A nanobody against the chi subunit of DNA polymerase III

A tyrosine on a helix, flanked by arginines and a lysine and facing a greasy strand surface, marked the binding site on the chi subunit of Alkalimarinus DNA polymerase III. The binder was a 113-residue nanobody. Nothing was measured in the laboratory, so every structure and binding effect here is a computed prediction.

Target sequence: MAKADFYILNNRDHGARLSFLARLVEKATKLGHRIYIHTNSSQQATEIDDYLWSYKIESFLPHNLSNNRDISAPVTIGHSKTCEHHNDLLINLASELPGFYKNFDRIAEIVIQDDIILKELRSHYRQIKGDGTEALIHDFRQT

Starting nanobody, numbered sequentially along the chain: QVQLQESGGGLVQPGGSLRLSCAASGTIFRTNDVGWYRQAPGKERELVASIDVFGETEYAESVEGRFTISRDNVKNTLYLQMNSLKPEDTAMYYCRDDTRNSWGQGTQVTVSS

In silico complex, binder last:
Amino acid sequence: MAKADFYILNNRDHGARLSFLARLVEKATKLGHRIYIHTNSSQQATEIDDYLWSYKIESFLPHNLSNNRDISAPVTIGHSKTCEHHNDLLINLASELPGFYKNFDRIAEIVIQDDIILKELRSHYRQIKGDGTEALIHDFRQT
Amino acid sequence: QVQLQESGGGLVQPGGSLRLSCAASGTIFRTNDVGWYRQAPGKERELVASIDVFGETEYAESVEGRFTISRDNVKNTLYLQMNSLKPEDTAMYYCRDDTRNSWGQGTQVTVSS
């Protein structure tokens, strides 16, 4: 049964969202997870790929775009309406909750205090709860 | 074990104000969907105001503009500020942690005409 994690940050900047994404990816890969990052478009996927590549000089975040097959890479970044061959951790950066989210053991949503992101992710939260999926809240608004 | 304790009810004249408080233990309001409900004699319990985990508030139409829900994260306490009270606001008011499906014992609000 899928479980959802909502990370609620105390920042409205999209840069803070990306910084948290990179830290989450780093932690999850160190714990042995295989990660699928869902984006709105191929353009966003490329932007995320570039960001993860450049994230902190001392950090190594192995990841893969679909330019060749690299089965050793624990992170895949995509934007497809369907998602086969991934079932561990979904990190959703898209405006809509993907219909395939229940195929994953865990789903992560990263919330910033931007009005658009808040509205979208509140809708995802309600959809996930309405589907009977457990939603866990990680509140960083106090730090 | 969740424990919710309401206070601040009482008798007030029409047009007056009251502030209800709900102190919680065994749960953390900041990360839960929480709210105030009320039940008048012979009527069903109804939502008055809620605040979700993201901080978004909702109000019953009959109280919008007059009542304000808020919470104090330090004290783990939920509030309902009730202004411009009317006789039809007379009811037992309950604090609820919607996430935990837990209810307080209620506090009586009486607005005498």

The tyrosine was the target's Y125, with R122, R126 and K129 on the same helix. Nearby strands supplied F6, I8, V111, I137 and D139, followed by a loop bearing R141 and Q142. From the nanobody's CDR2, F54 lay against F6, I8, V111, R122 and Y125, while D52, E56 and E58 paired with the helix arginines. In CDR1, D33 engaged Y125 and K129, and R30 paired with D139. This design was the first baseline.

Candidate 1 swapped the nanobody's D33→E and F54→L, and computed binding went down sharply. D33 had hydrogen-bonded to the target's Y125 and formed a salt bridge with K129, while F54 had covered the hydrophobic patch. A longer acid and a smaller, nonaromatic side chain may each have fitted poorly, but the model could not place this binder reliably.

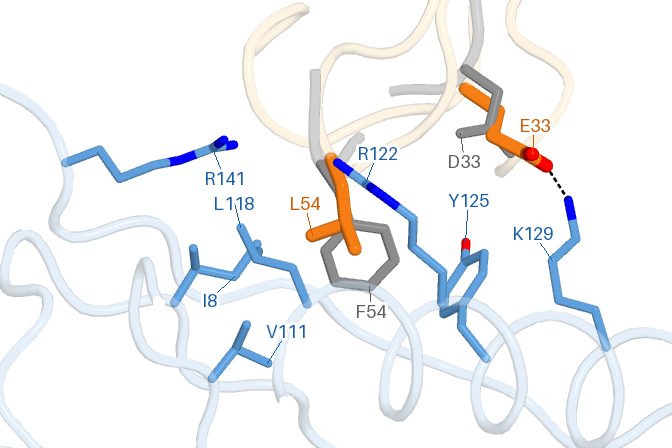
D33→E and F54→L near the target's V111, Y125 and K129, with old side chains gray, new ones orange and target residues blue. In every panel, a dashed line is a polar contact in that particular model; the text follows the consensus of the predictions, so the two can differ.

Candidate 2 combined I28→T, E56→K and T99→D, which together were expected to hurt. Only E56 had made steady contact, pairing with the target's R122. Lysine there would bring positive charges together, a plausible cause, although no dependable structure emerged to show it.

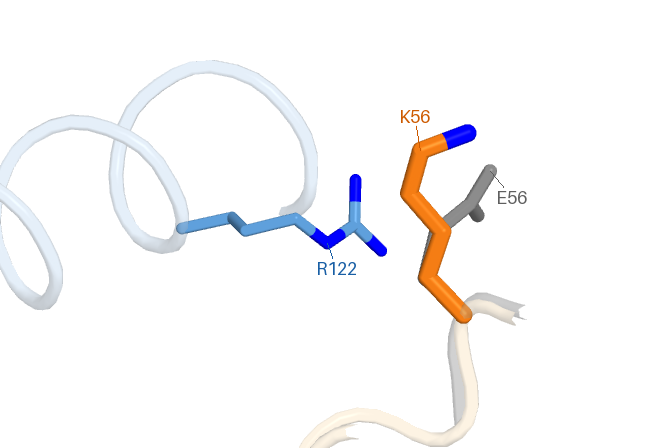
E56→K beside the target's R122.

With D52→E, F54→W and E56→W, candidate 3 was predicted to destabilize the complex severely. D52 had bridged the target's R122 and R126, and both F54 and E56 had leaned on R122. Enlarging all three may have crowded the helix, but the binder's position was too uncertain to tell.

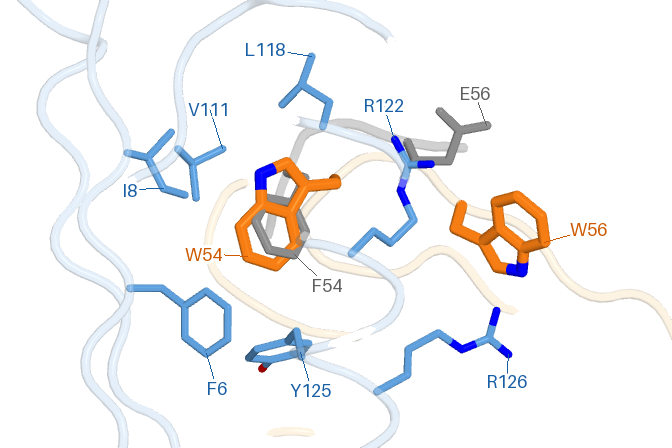
F54→W and E56→W among the target's F6, I8, R122 and Y125.

Candidate 4 introduced V53→P and E56→Y, and computed binding went up. Proline kept valine's contacts with the target's Y125 and I137 and the backbone hydrogen bond to R141, perhaps while stiffening CDR2. Tyrosine gave up the salt bridge to R122 but still rested against it, and hydrogen-bonded to the backbone of K119. Around them, the nanobody's F54 reached L121, E58 paired with R122, and D52 settled against R122 while losing R126. Neither swap could be credited alone, and both entered the baseline.

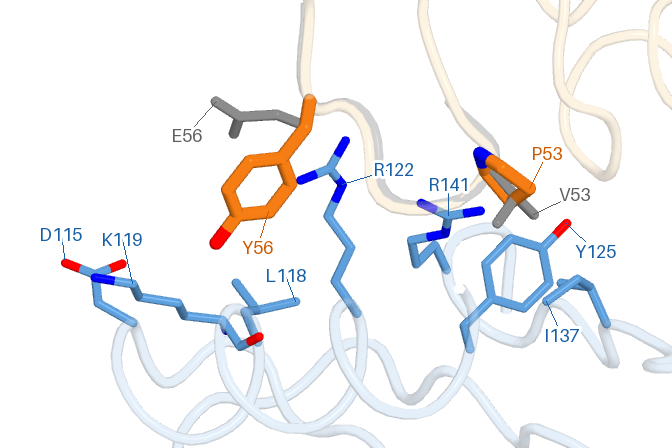
V53→P and E56→Y with the target's K119, R122, Y125, I137 and R141.

Candidate 5 carried D33→N, P53→L and F54→L and was expected to hurt badly. No trustworthy complex was obtained. Asparagine removed the charge that had paired with the target's K129, and the leucines replaced both rings that had rested on Y125, so several causes were possible.

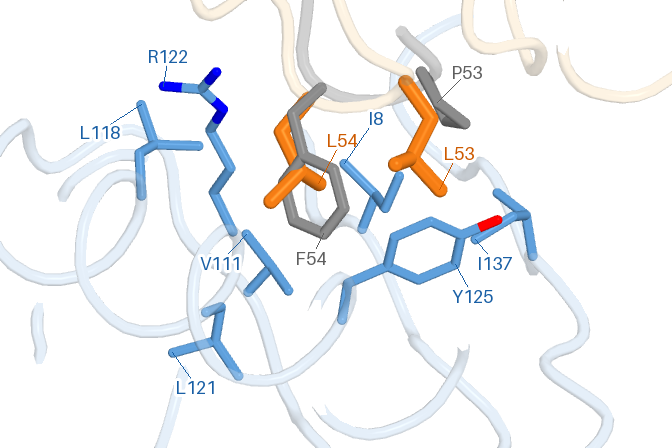
P53→L and F54→L near the target's I8, L121, Y125 and I137.

In candidate 6, D33→Q and P53→H sent computed binding far down. Glutamine could not reproduce aspartate's salt bridge with the target's K129, and histidine is larger and more polar than the proline that had fitted against Y125 and I137. These explanations remained inferences, as the docking was unresolved.

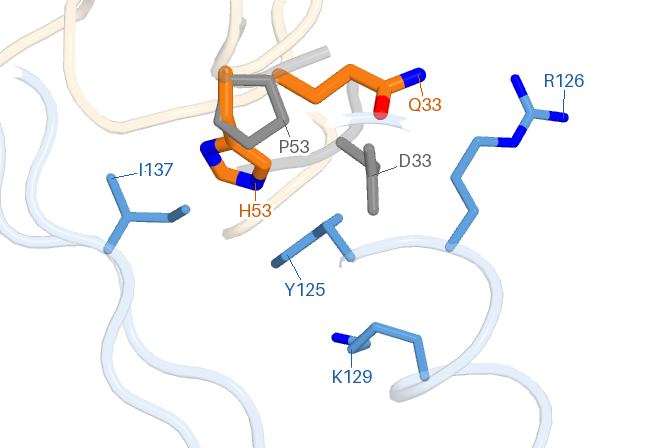
D33→Q and P53→H near the target's Y125, K129 and I137.

Candidate 7 paired F54→L with T99→I and was predicted to destabilize the complex greatly. Leucine still touched the target's I8, V111, L121 and R122 but lost F6 and Y125. In CDR3, isoleucine only grazed K129, as threonine had. The contacts therefore pointed to position 54, where a flat ring seemed to reach aromatic neighbors that leucine could not, though that swap was never tried alone.

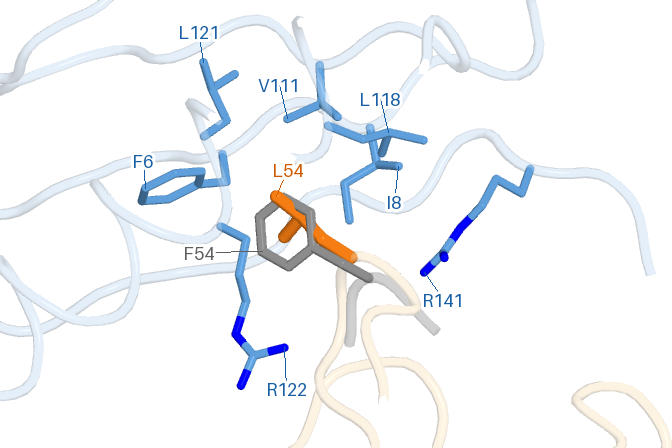
F54→L among the target's F6, I8, V111, L121 and R122.

R30→K and T31→F made up candidate 8, and computed binding fell steeply. R30 had paired with the target's D139, and the small T31 had sat against I137. Lysine preserved the charge, so the bulk of phenylalanine was a reasonable suspect, but the model offered no firm arrangement to inspect.

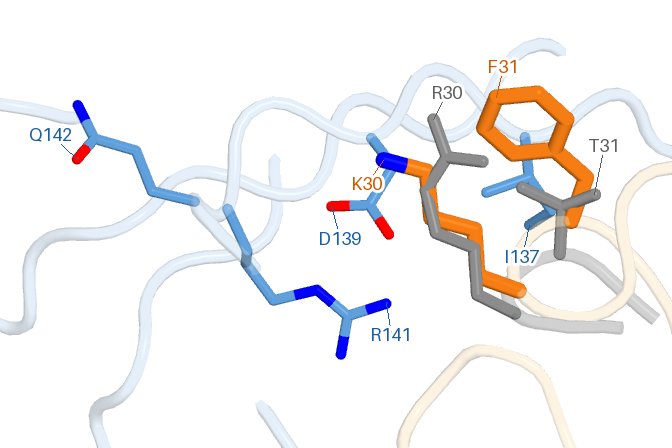
R30→K and T31→F beside the target's I137, D139 and R141.

Candidate 9, with R30→S and G55→D, was expected to help. Serine replaced the salt bridge to the target's D139 with a hydrogen bond, and its backbone bonded to R141. Where glycine had made no lasting contact, aspartate formed a salt bridge with R141. Removing a positive charge and adding a negative one plausibly suited this basic site. The nanobody's D52 regained R126, although Y56 lost its bond to K119 and E58 its pairing with R122. Both swaps joined the baseline.

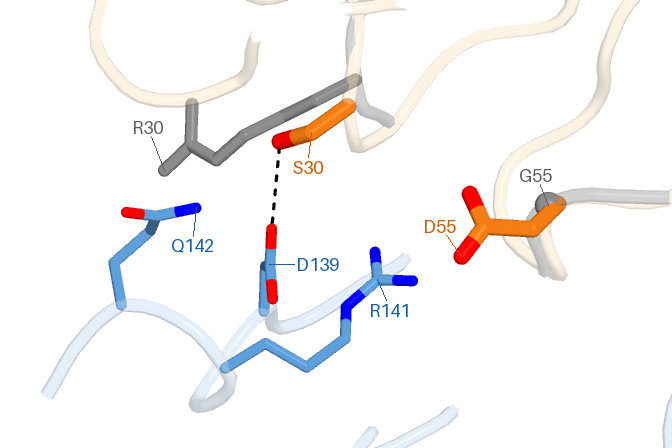
R30→S and G55→D with the target's D139, R141 and Q142.

For candidate 10, T31→Y and P53→V, the prediction was a large drop in binding, with no settled placement. Both original residues had touched the target's I137. Valine had been accommodated at 53 in the starting design, so suspicion fell more on tyrosine, another large ring at 31.

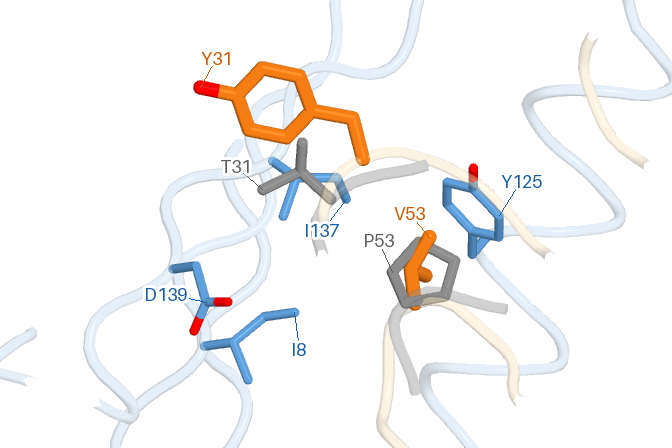
T31→Y and P53→V near the target's Y125, I137 and D139.

Candidate 11 tried P53→K and F54→W, a pair predicted to destabilize the complex strongly. Lysine put a charge where proline had met the target's Y125 and I137, and tryptophan may have been too large for the space between F6 and Y125. The modelled geometry was too doubtful to separate these effects.

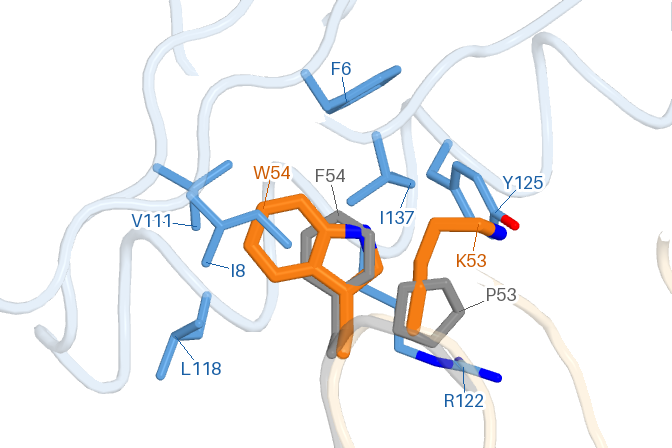
P53→K and F54→W, laid onto the baseline's pose, near the target's F6, Y125 and I137.

Candidate 12 made the modest-looking swaps D52→E and P53→A, yet computed binding went down a long way. Glutamate kept the charge that had engaged the target's R122 and R126 but lengthened its reach, while alanine offered Y125 and I137 less surface. Precise fit may have mattered, though no convincing complex was available to confirm it.

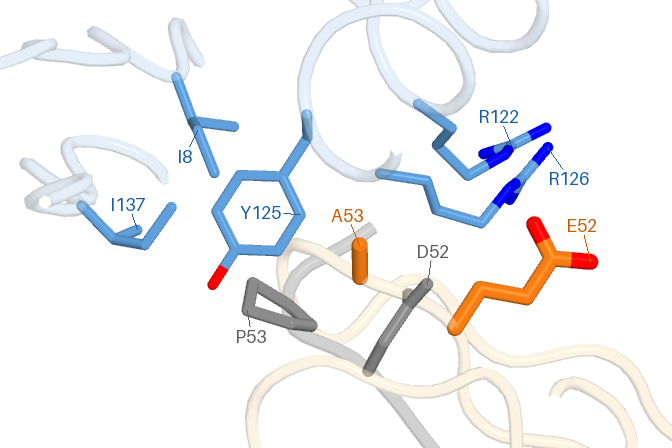
D52→E and P53→A beside the target's R122, Y125, R126 and I137.

Candidate 13 brought N32→H, V34→T and T99→D and was predicted to stabilize the complex. Positions 32 and 34 made no steady target contact before or after. Aspartate at 99 turned a glancing touch on the target's K129 into a salt bridge, the likeliest source of the gain, while the nanobody's D33 lost its hydrogen bond to Y125. T99→D had also appeared in candidate 2, where its companion swaps may have masked any benefit. All three swaps passed into the baseline.

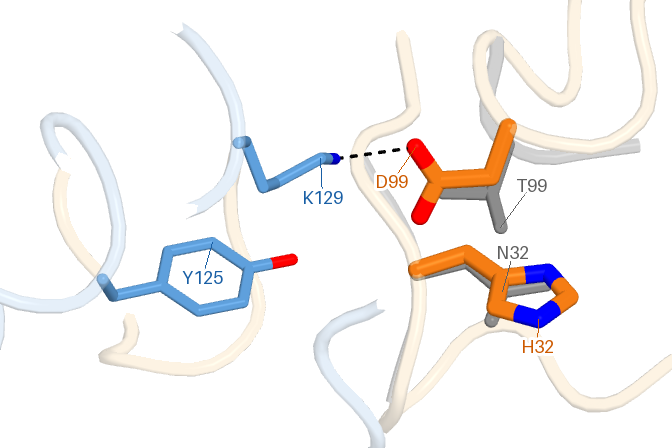
N32→H and T99→D, with the target's Y125 and K129.

Candidate 14 swapped D33→I and P53→R and was expected to hurt considerably. D33 by then bridged the target's R126 and K129, which isoleucine could not do. Arginine brought bulk and positive charge to proline's place beside Y125 and I137. Either might explain why the binder found no clear position.

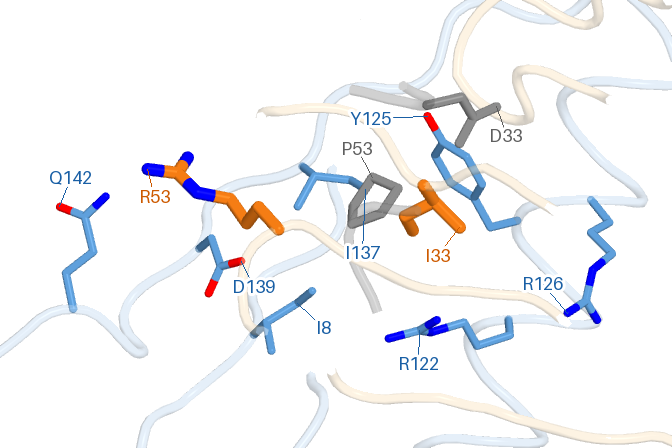
D33→I and P53→R near the target's Y125, R126 and I137.

With D33→Y and D99→N in candidate 15, computed binding dropped heavily. Tyrosine lay against the target's Y125 but gave up the salt bridges to R126 and K129, and asparagine no longer held K129. The nanobody's D52 also lost R126, and P53 lost Y125. New contacts from F54 to I8 and I137 apparently could not make up for leaving the basic residues unpaired.

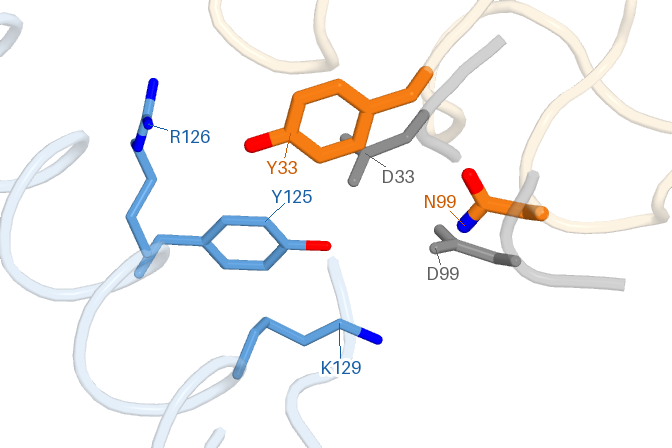
D33→Y and D99→N with the target's Y125, R126 and K129.

Candidate 13 thus stood as the best design, carrying R30→S, N32→H, V34→T, V53→P, G55→D, E56→Y and T99→D. Its predicted binding was far better than that of the start, and its interface was modelled with confidence.

Final sequence: QVQLQESGGGLVQPGGSLRLSCAASGTIFSTHDTGWYRQAPGKERELVASIDPFDYTEYAESVEGRFTISRDNVKNTLYLQMNSLKPEDTAMYYCRDDDRNSWGQGTQVTVSS

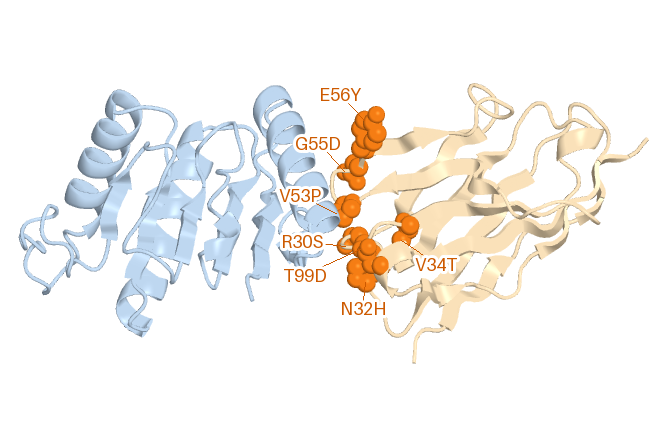
The final complex, with the target pale blue, the nanobody pale orange and side chains that differ from the start as orange spheres.

The predictions favored a compact hydrophobic center ringed by short acids. At the center were the nanobody's phenylalanine at 54, spanning the target's F6 and Y125, and a small nonpolar residue at 53, proline in the best design, against Y125 and I137. Aspartates at 33, 52, 55 and 99 met the target's R122, R126, K129 and R141. Tyrosine suited 56 beside R122, and small polar residues suited 30 and 31 beside D139 and I137. Because swaps always came in groups, the cautions apply to combinations: computed binding suffered whenever a candidate replaced F54 or P53, lengthened or neutralized D33, lengthened D52, put a ring at 31, or added positive charge to CDR2. One possible repulsion remained untested, between the nanobody's framework R71 and the target's R141.